# Side-chain preferences at a minibinder interface with a UvrD-helicase domain

The binder covers a largely helical surface of a UvrD-helicase domain-containing protein from Enterobacteriaceae, along with a neighbouring strand and loops. It is a 69-residue minibinder that faces this surface with its first helix, a loop and its third strand. All structures and outcomes here are computed predictions, not measurements.

Target sequence: MEDLILESRLSSIVAPAGCGKTQLIINILRRNQPKPYLVLTHTTAGVSALKKRLTREHIPSKNYSVATIDGWLIRIAYSFRGSCHVGATMENPKLFYPEVRRAVLKYLNSGSLNCILKASYSRLLVDEYQDCDITQHDLIKALATVLPTTIFGDPMQCILILVDVGFVE

Starting binder: MKVYFEDGEYIVEFENNKEQSDFLKEFFSLPMEFNVDFIIDKKNGKPILEIKTDDPKVKRFIEEKIREQ

Predicted complex (target, then binder):
């Protein structure tokens, strides 16, 4: 299973809850690569749960970087403040989060991050993809033009992600 | 602002969103490894930042904040 996923530039994995999706992610992250995998998910609880599982499974921390989608975007916006212009701050979260998403998407689409992303990460993994809103879809699509990408979803909600990769039981 | 080390991670607790904003601006201006792990979250309705890192520049920055309190 893992070999087929890692041979594809773009792959979509659909698995019901409790059918080993998390174990598949763990198995992928166990494989050593020259650069870490970027793993994006939706909630801080999801990040913490995955990191606890990775530690328990003795996966080297150098193999992965796990974040929420918005947490990663904030890192980009602040790290590249000179080019990624965000006027709002965390004082105004309702303005800040949409502005960060918009600014980082624009920066991604310009190609300005391409070399840094390729130098930093071997692959993008996105968990719970069915929970992405339209802005998050656009951000992941932009990232997928730069990094080999695998998305993971629940089959009850995954009709939209059944592209490019067949399912294997 | 309260800064401490617990269970292998640095924790920064903020009193409000302004304090968080000011810290994040300073924190992400550091020349740090792109793979520094952090979580932006809330605890008891207040903002927190959890940081797990082996990056010596990041560790030095946070340790200085601990010494300043």
């Amino acid at each position: 299973m893992e070999d087929l996923i890692l041979e594809s530039r773009l792959s979509s994995i659909v698995a019901p809850a409790g059918c080993g999706k998390t174990q598949l992610i763990i198995n992928i992250l166990r494989r050593n690569q020259p650069k870490p995998y970027l793993v994006l998910t939706h909630t801080t609880a999801g990040v913490s749960a995955l990191k606890k599982r990775l530690t328990r499974e003795h996966i080297p921390s150098k193999n992965y970087s796990v974040a929420t989608i918005d947490g990663w975007l904030i890192r980009i916006a602040y790290s590249f403040r000179g080019s990624c212009h965000v006027g709002a701050t965390m004082e105004n979260p309702k303005l800040f989060y949409p502005e960060v998403r918009r600014a980082v998407l624009k920066y991604l689409n310009s190609g300005s991050l391409n070399c840094i992303l390729k130098a930093s990460y071997s692959r993008l993994l996105v968990d719970e993809y069915q929970d992405c809103d339209i802005t998050q879809h656009d951000l992941i699509k932009a990232l997928a033009t730069v990094l080999p990408t695998t998305i993971f979803g629940d089959p009850m909600q995954c009709i939209l992600i059944l592209v490019d990769v067949g399912f294997v039981e | 602002m309260k800064v401490y080390f617990e269970d292998g991670e640095y924790i920064v607790e903020f009193e409000n969103n302004k304090e968080q904003s000011d810290f994040l601006k300073e924190f992400f201006s550091l020349p740090m490894e792109f793979n520094v792990d952090f979580i932006i979250d809330k605890k008891n309705g207040k903002p927190i930042l959890e940081i797990k890192t082996d990056d010596p520049k990041v560790k030095r920055f946070i340790e200085e904040k601990i010494r300043e309190q």

## Round 1: I39E

The binder's Ile39, in the third strand, rests against target Thr44 and Val47. Glutamate brings a predicted gain and is kept. It retains Val47, reaches Ala67 and hydrogen-bonds to the side chain and backbone of Thr68. Its longer, polar reach may help, although contacts also shift along the binder's helix and loop.

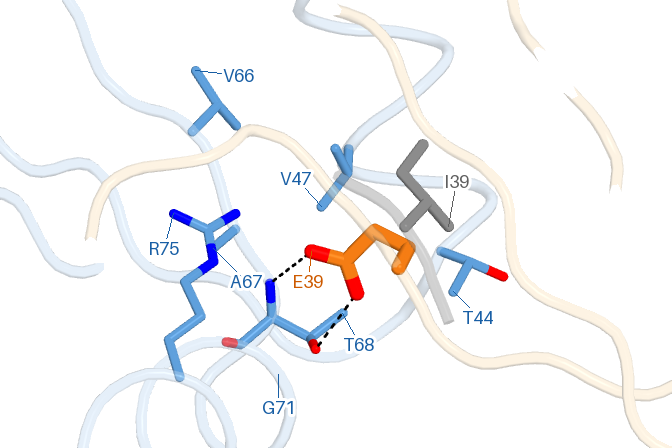
I39E near target Thr44, Val47 and Thr68, with the old side chain gray, the new one orange and target residues blue. Throughout, dashed lines are the polar contacts of just the one model drawn; the description keeps to bonds found in a majority of the models.

## Round 2: F27L

Phe27, in the binder's first helix, has no stable contact with the target. The leucine variant scores below the best design so far and is dropped. Leu27 makes no contact either, but binder Leu24 loses target Met90, so the ring may support the helix indirectly.

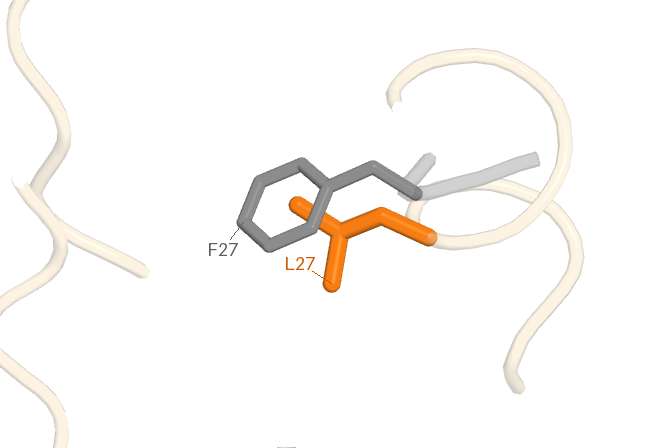
F27L, with no target residue near enough to draw.

## Round 3: L24I and N35R

The binder's helical Leu24 lies against target Tyr78 and Met90, while loop residue Asn35 hydrogen-bonds to target Tyr121. The pair gives a predicted loss and is discarded. Ile24 keeps both partners, and Arg35 touches Pro36, Ser120 and Tyr121, bonding to the Ser120 backbone. These contacts do not explain the loss.

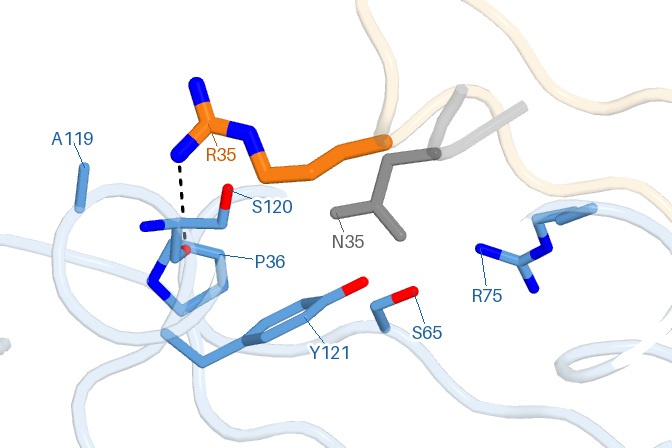
N35R near target Pro36, Ser120 and Tyr121.

## Round 4: S21D

Ser21, on the binder's helix, touches target Met90 and Glu91. With aspartate, the design scores above the best so far and replaces it. Asp21 lies against Tyr78, Thr89 and Met90, hydrogen-bonding to Tyr78 and the Met90 backbone. Its carboxylate probably ties the helix to both sites by accepting a bond from each.

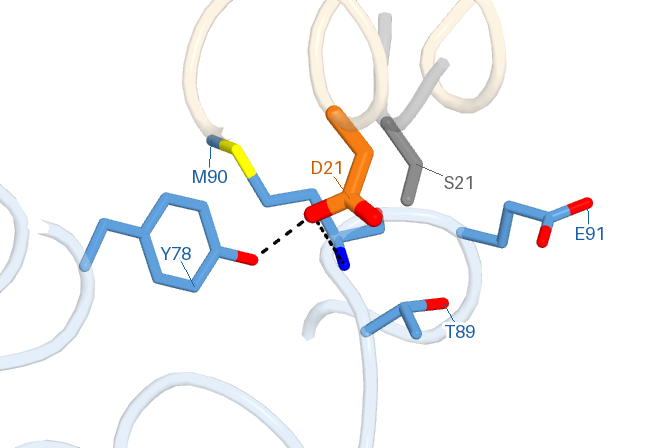
S21D among target Tyr78, Thr89, Met90 and Glu91.

## Round 5: K52R

Lys52, in the binder's fourth strand, makes no lasting target contact. Arginine produces a predicted loss and is not retained. It too stays clear of the target, leaving no evident cause at the interface.

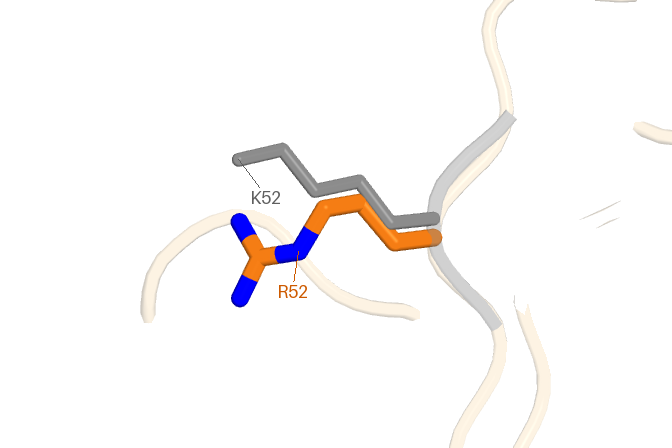
K52R, with no target residue within drawing range.

## Round 6: F38L and E39T

In the binder's strand, Phe38 covers target Gly71 and Arg75, and Glu39 now sits against Thr44 and Val47. The variant scores far below the best design so far and is abandoned. Leu38 only grazes Ala67 and Arg75, Thr39 trades its packing for a hydrogen bond to Lys51, and binder Asp21 loses Thr89 and Met90. The smaller side chains probably seat the strand poorly, though their effects cannot be separated.

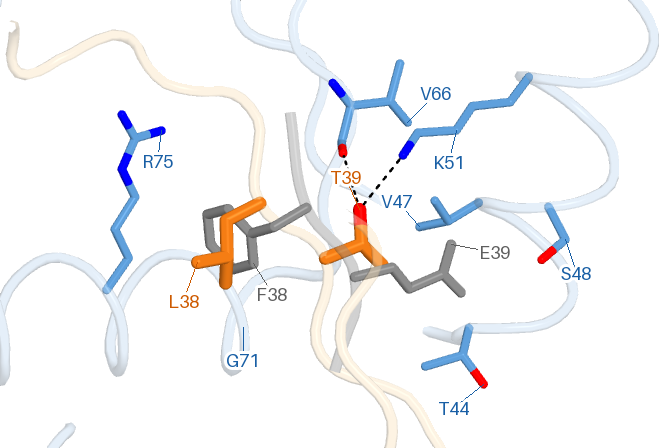
E39T and F38L near target Thr44, Val47, Lys51, Gly71 and Arg75.

## Round 7: E33D and E39L

The backbone of binder loop residue Glu33 bonds to target Arg75, and Glu39 contacts target Thr44 and Val47. A predicted gain carries both edits forward. Asp33 merely brushes Arg75, against which binder Phe34 now packs, while Leu39 keeps Thr44 and Val47. Leucine plausibly suits their methyl groups, but the loop edit may share the credit.

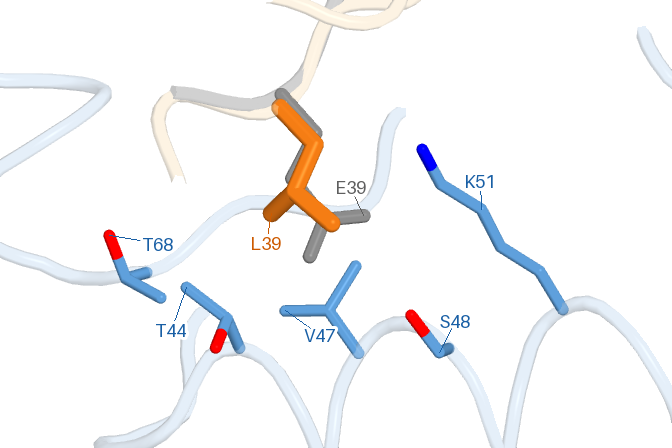
E39L beside target Thr44 and Val47.

## Round 8: F34M and K52R

Binder Phe34 bonds through its backbone to target Arg75 and packs against Arg75, Ile76, Phe80, Ile116, Ser120 and Tyr121; Lys52 skims target Thr55. The prediction is essentially unchanged, and neither edit is adopted. Met34 keeps the Arg75 bond and the packing on Ile116, Ser120 and Tyr121, and adds a backbone bond to Tyr121. Arg52 remains marginal. The ring at 34 appears replaceable.

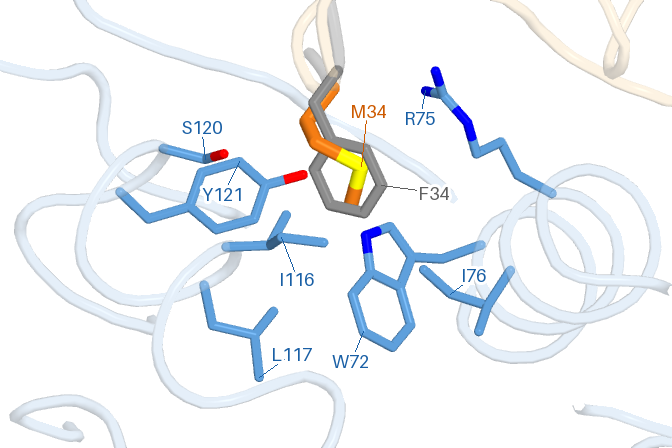
F34M near target Arg75, Ile116, Ser120 and Tyr121.

## Round 9: F28R

The binder's helical Phe28 lies against target Arg75 and Tyr78, its backbone bonded to Ser79. Arginine causes a large predicted loss and is rejected. The binder can no longer be placed with confidence. Exchanging a flat, nonpolar ring for a positive charge beside Arg75 probably costs packing and adds repulsion.

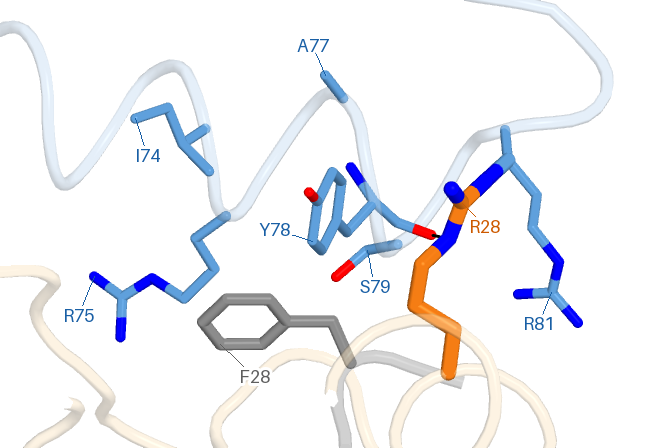
F28R near target Arg75, Tyr78 and Ser79.

## Round 10: P31V, F34M and F38Y

Pro31, ending the binder's helix, has no regular target partner. Phe34 sits among target residues including Arg75, Phe80 and Tyr121, and Phe38 covers Gly71 and Arg75. This combination scores above the best design so far and succeeds it.

The backbones of Val31 and Met34 bond to Arg75, although position 34 loses its packing. Tyr38 stays against Arg75, bonds to the Gly71 backbone and engages Lys51 through its own backbone. Removing proline may free the main chain, and tyrosine supplies a hydroxyl, but no edit is isolated.

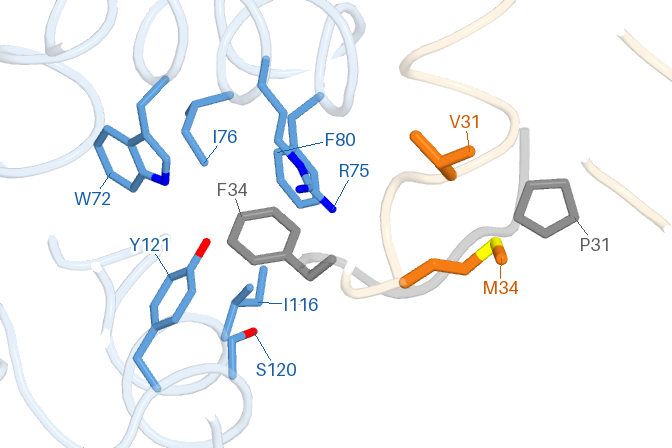
F34M and P31V near target Arg75, Ile76, Phe80 and Tyr121.

## Round 11: D37K

Asp37, in the binder's strand, forms a salt bridge with target Lys51. Lysine scores far below it and is not kept. Lys37 finds no steady partner, and binder Tyr38 loses its backbone bond to Lys51. Turning attraction into repulsion likely loosens this part of the strand.

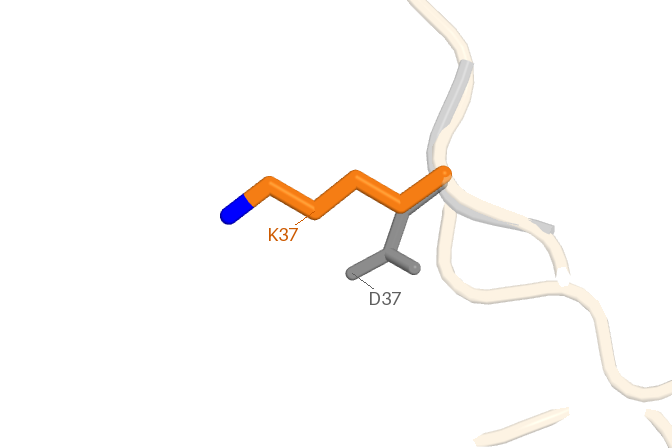
D37K, with the old binder laid onto the new pose and no target residue close enough to draw.

## Round 12: K25F

The binder's helical Lys25 touches target Tyr78 and Arg81, close to the latter's positive charge. Phenylalanine yields a predicted loss, so lysine stays. The ring touches the same residues and removes the like-charge pairing, so the contacts offer no explanation.

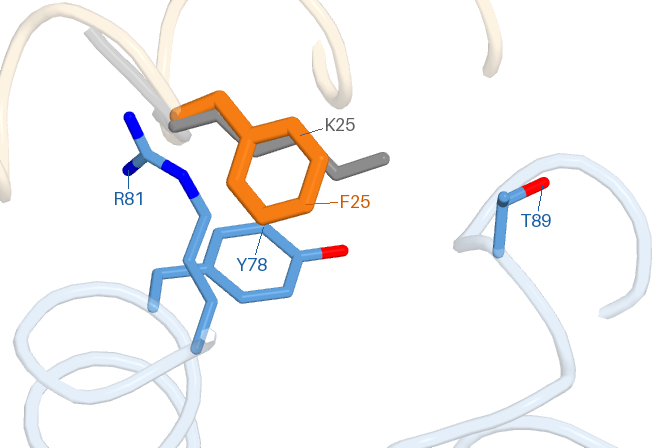
K25F beside target Tyr78 and Arg81.

## Round 13: L24K and L39F

Binder Leu24 contacts target Tyr78 and Met90, and Leu39 contacts target Thr44 and Val47. The predicted loss is large, and both leucines remain. No reliable pose emerges for the variant. A charge in the nonpolar contact at 24, an oversized ring at 39, or both could be responsible.

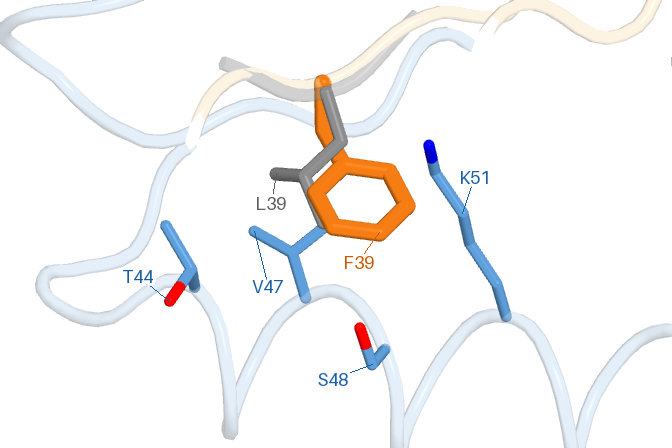
L39F near target Thr44 and Val47, with the variant laid onto the earlier design's pose.

## Round 14: D21E, Y38F and L39T

Binder Asp21 links target Tyr78 and Met90, Tyr38 engages target Lys51, Gly71 and Arg75, and Leu39 covers target Thr44 and Val47. The variant falls below the best design so far and is set aside. Glu21 keeps its bonds but approaches the like-charged Glu91. Phe38 cannot bond to Gly71, and Thr39 gives up Val47 while bonding to Lys51. Any of these could contribute.

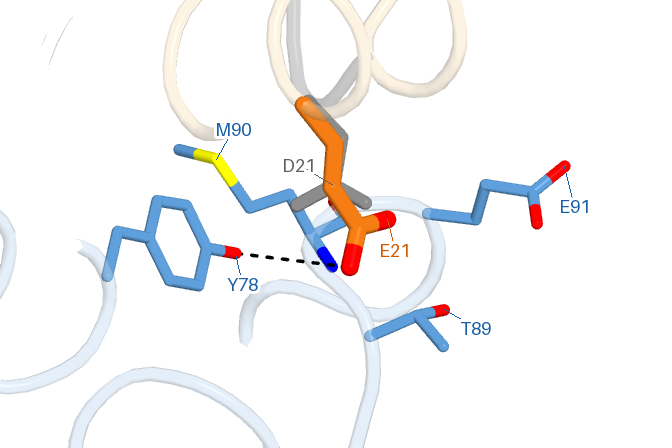
D21E near target Tyr78, Met90 and Glu91.

## Round 15: N17Y, V31P and M32N

The binder's helical Asn17 bonds to the backbone of target Met90, Val31 bonds to target Arg75, and loop residue Met32 touches target Ser79. A large predicted loss rules the set out. Tyr17 lies against Met90 and Glu91 without the bond, while Pro31 and Asn32 lose steady contact. Losing attachments at both ends of the helix is a plausible cause.

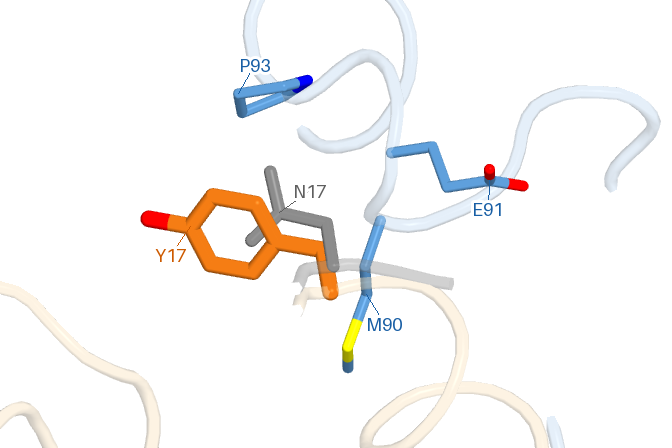
N17Y near target Met90, Glu91 and Pro93.

## Round 16: Y38F, L39V and I40L

Along the binder's strand, Tyr38 bonds to target Gly71 and Lys51, Leu39 meets target Thr44 and Val47, and Ile40 meets target Ile74. These edits score below the best design so far and are dropped. Phe38 lacks the Gly71 bond, Val39 misses Val47, and Leu40 only skims Thr44, Gly71 and Ile74. Together, these conservative changes appear to slacken the fit.

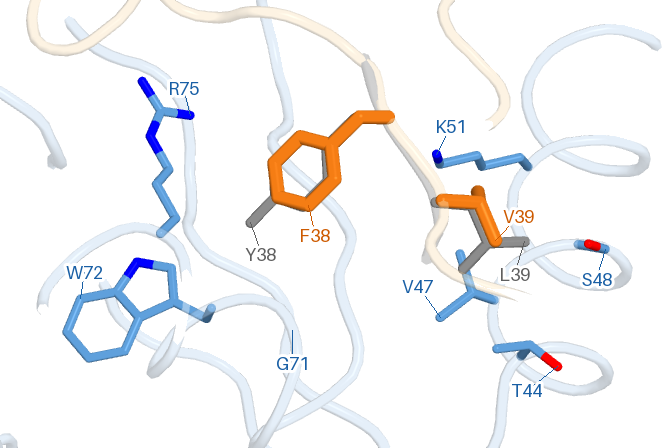
Y38F and L39V near target Thr44, Val47, Gly71 and Arg75.

## Round 17: D21N and K25H

Binder Asp21 bonds to target Tyr78 and Met90, and Lys25 lies against target Tyr78 and Arg81. The result is a predicted loss, and neither edit stays. His25 gains a hydrogen bond to Arg81, but Asn21 loses Thr89 and the Met90 backbone bond. The amide may be a poorer acceptor here, though the histidine could also matter.

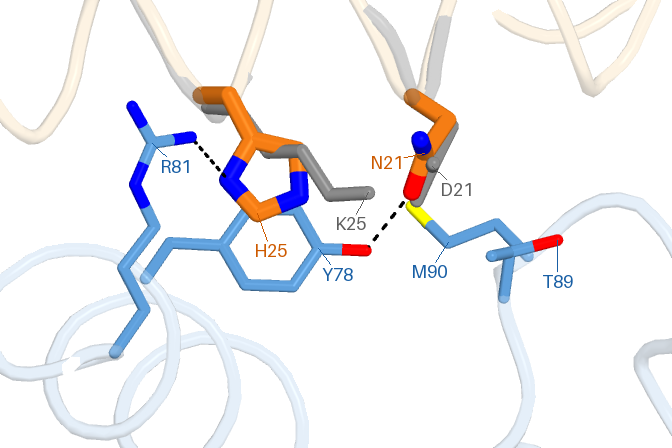
D21N and K25H near target Tyr78, Arg81, Thr89 and Met90.

## Round 18: F28V and K52R

Binder Phe28 now spans target Ile74, Arg75 and Tyr78 and bonds to Ser79, while Lys52 grazes target Thr55. The pair scores below the best design so far and is discarded. Val28 loses Ile74 and the Ser79 bond, and Arg52 makes no stable contact. Binder Asp21 and Val31 also lose their bonds to Met90 and Arg75, respectively. Valine may be too small, but K52R alone gave a predicted loss in round 5.

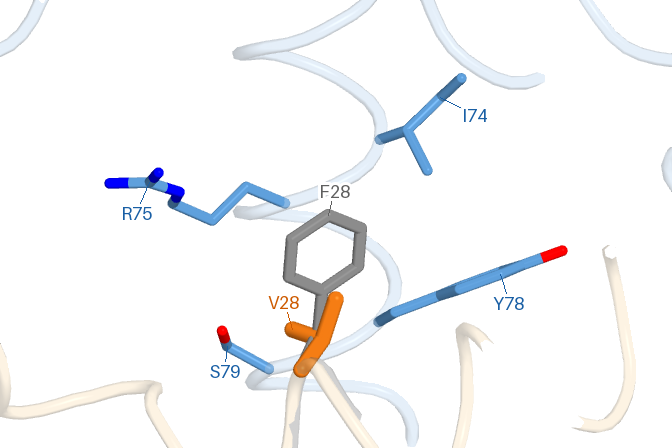
F28V near target Ile74, Arg75, Tyr78 and Ser79.

## The resulting design

The best design overall comes from round 10 and differs from the start by S21D, P31V, E33D, F34M, F38Y and I39L. It scores far above the starting binder, and its interface is predicted with confidence.

Final binder: MKVYFEDGEYIVEFENNKEQDDFLKEFFSLVMDMNVDYLIDKKNGKPILEIKTDDPKVKRFIEEKIREQ

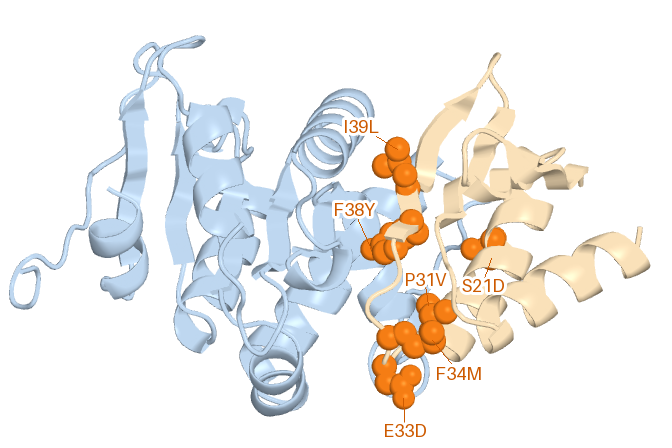
The final complex, with the target pale blue, the binder pale orange and side chains that differ from the start as orange spheres.

## What the target asks of a binder

The single edits give the clearest guidance. The predictions favor aspartate at binder position 21 to link target Tyr78 with the Met90 backbone, phenylalanine at 28 against target Arg75 and Tyr78, and an acidic residue at 37 facing target Lys51. They also prefer the original Lys25, Phe27 and Lys52 to the replacements tried, for less evident reasons.

Combined edits more tentatively favor leucine at binder position 24, tyrosine at 38 bonded to target Gly71, and leucine at 39 and isoleucine at 40 to cover target Thr44, Val47 and Ile74. They also favor binder backbone bonds to target Arg75 from positions 31 and 34.

Above all, the predictions argue against positive charge at binder positions 28 and 37. With less certainty, they disfavor lysine at 24, proline at 31, loss of the ring at 38, and either short branched side chains or a bulky ring at 39.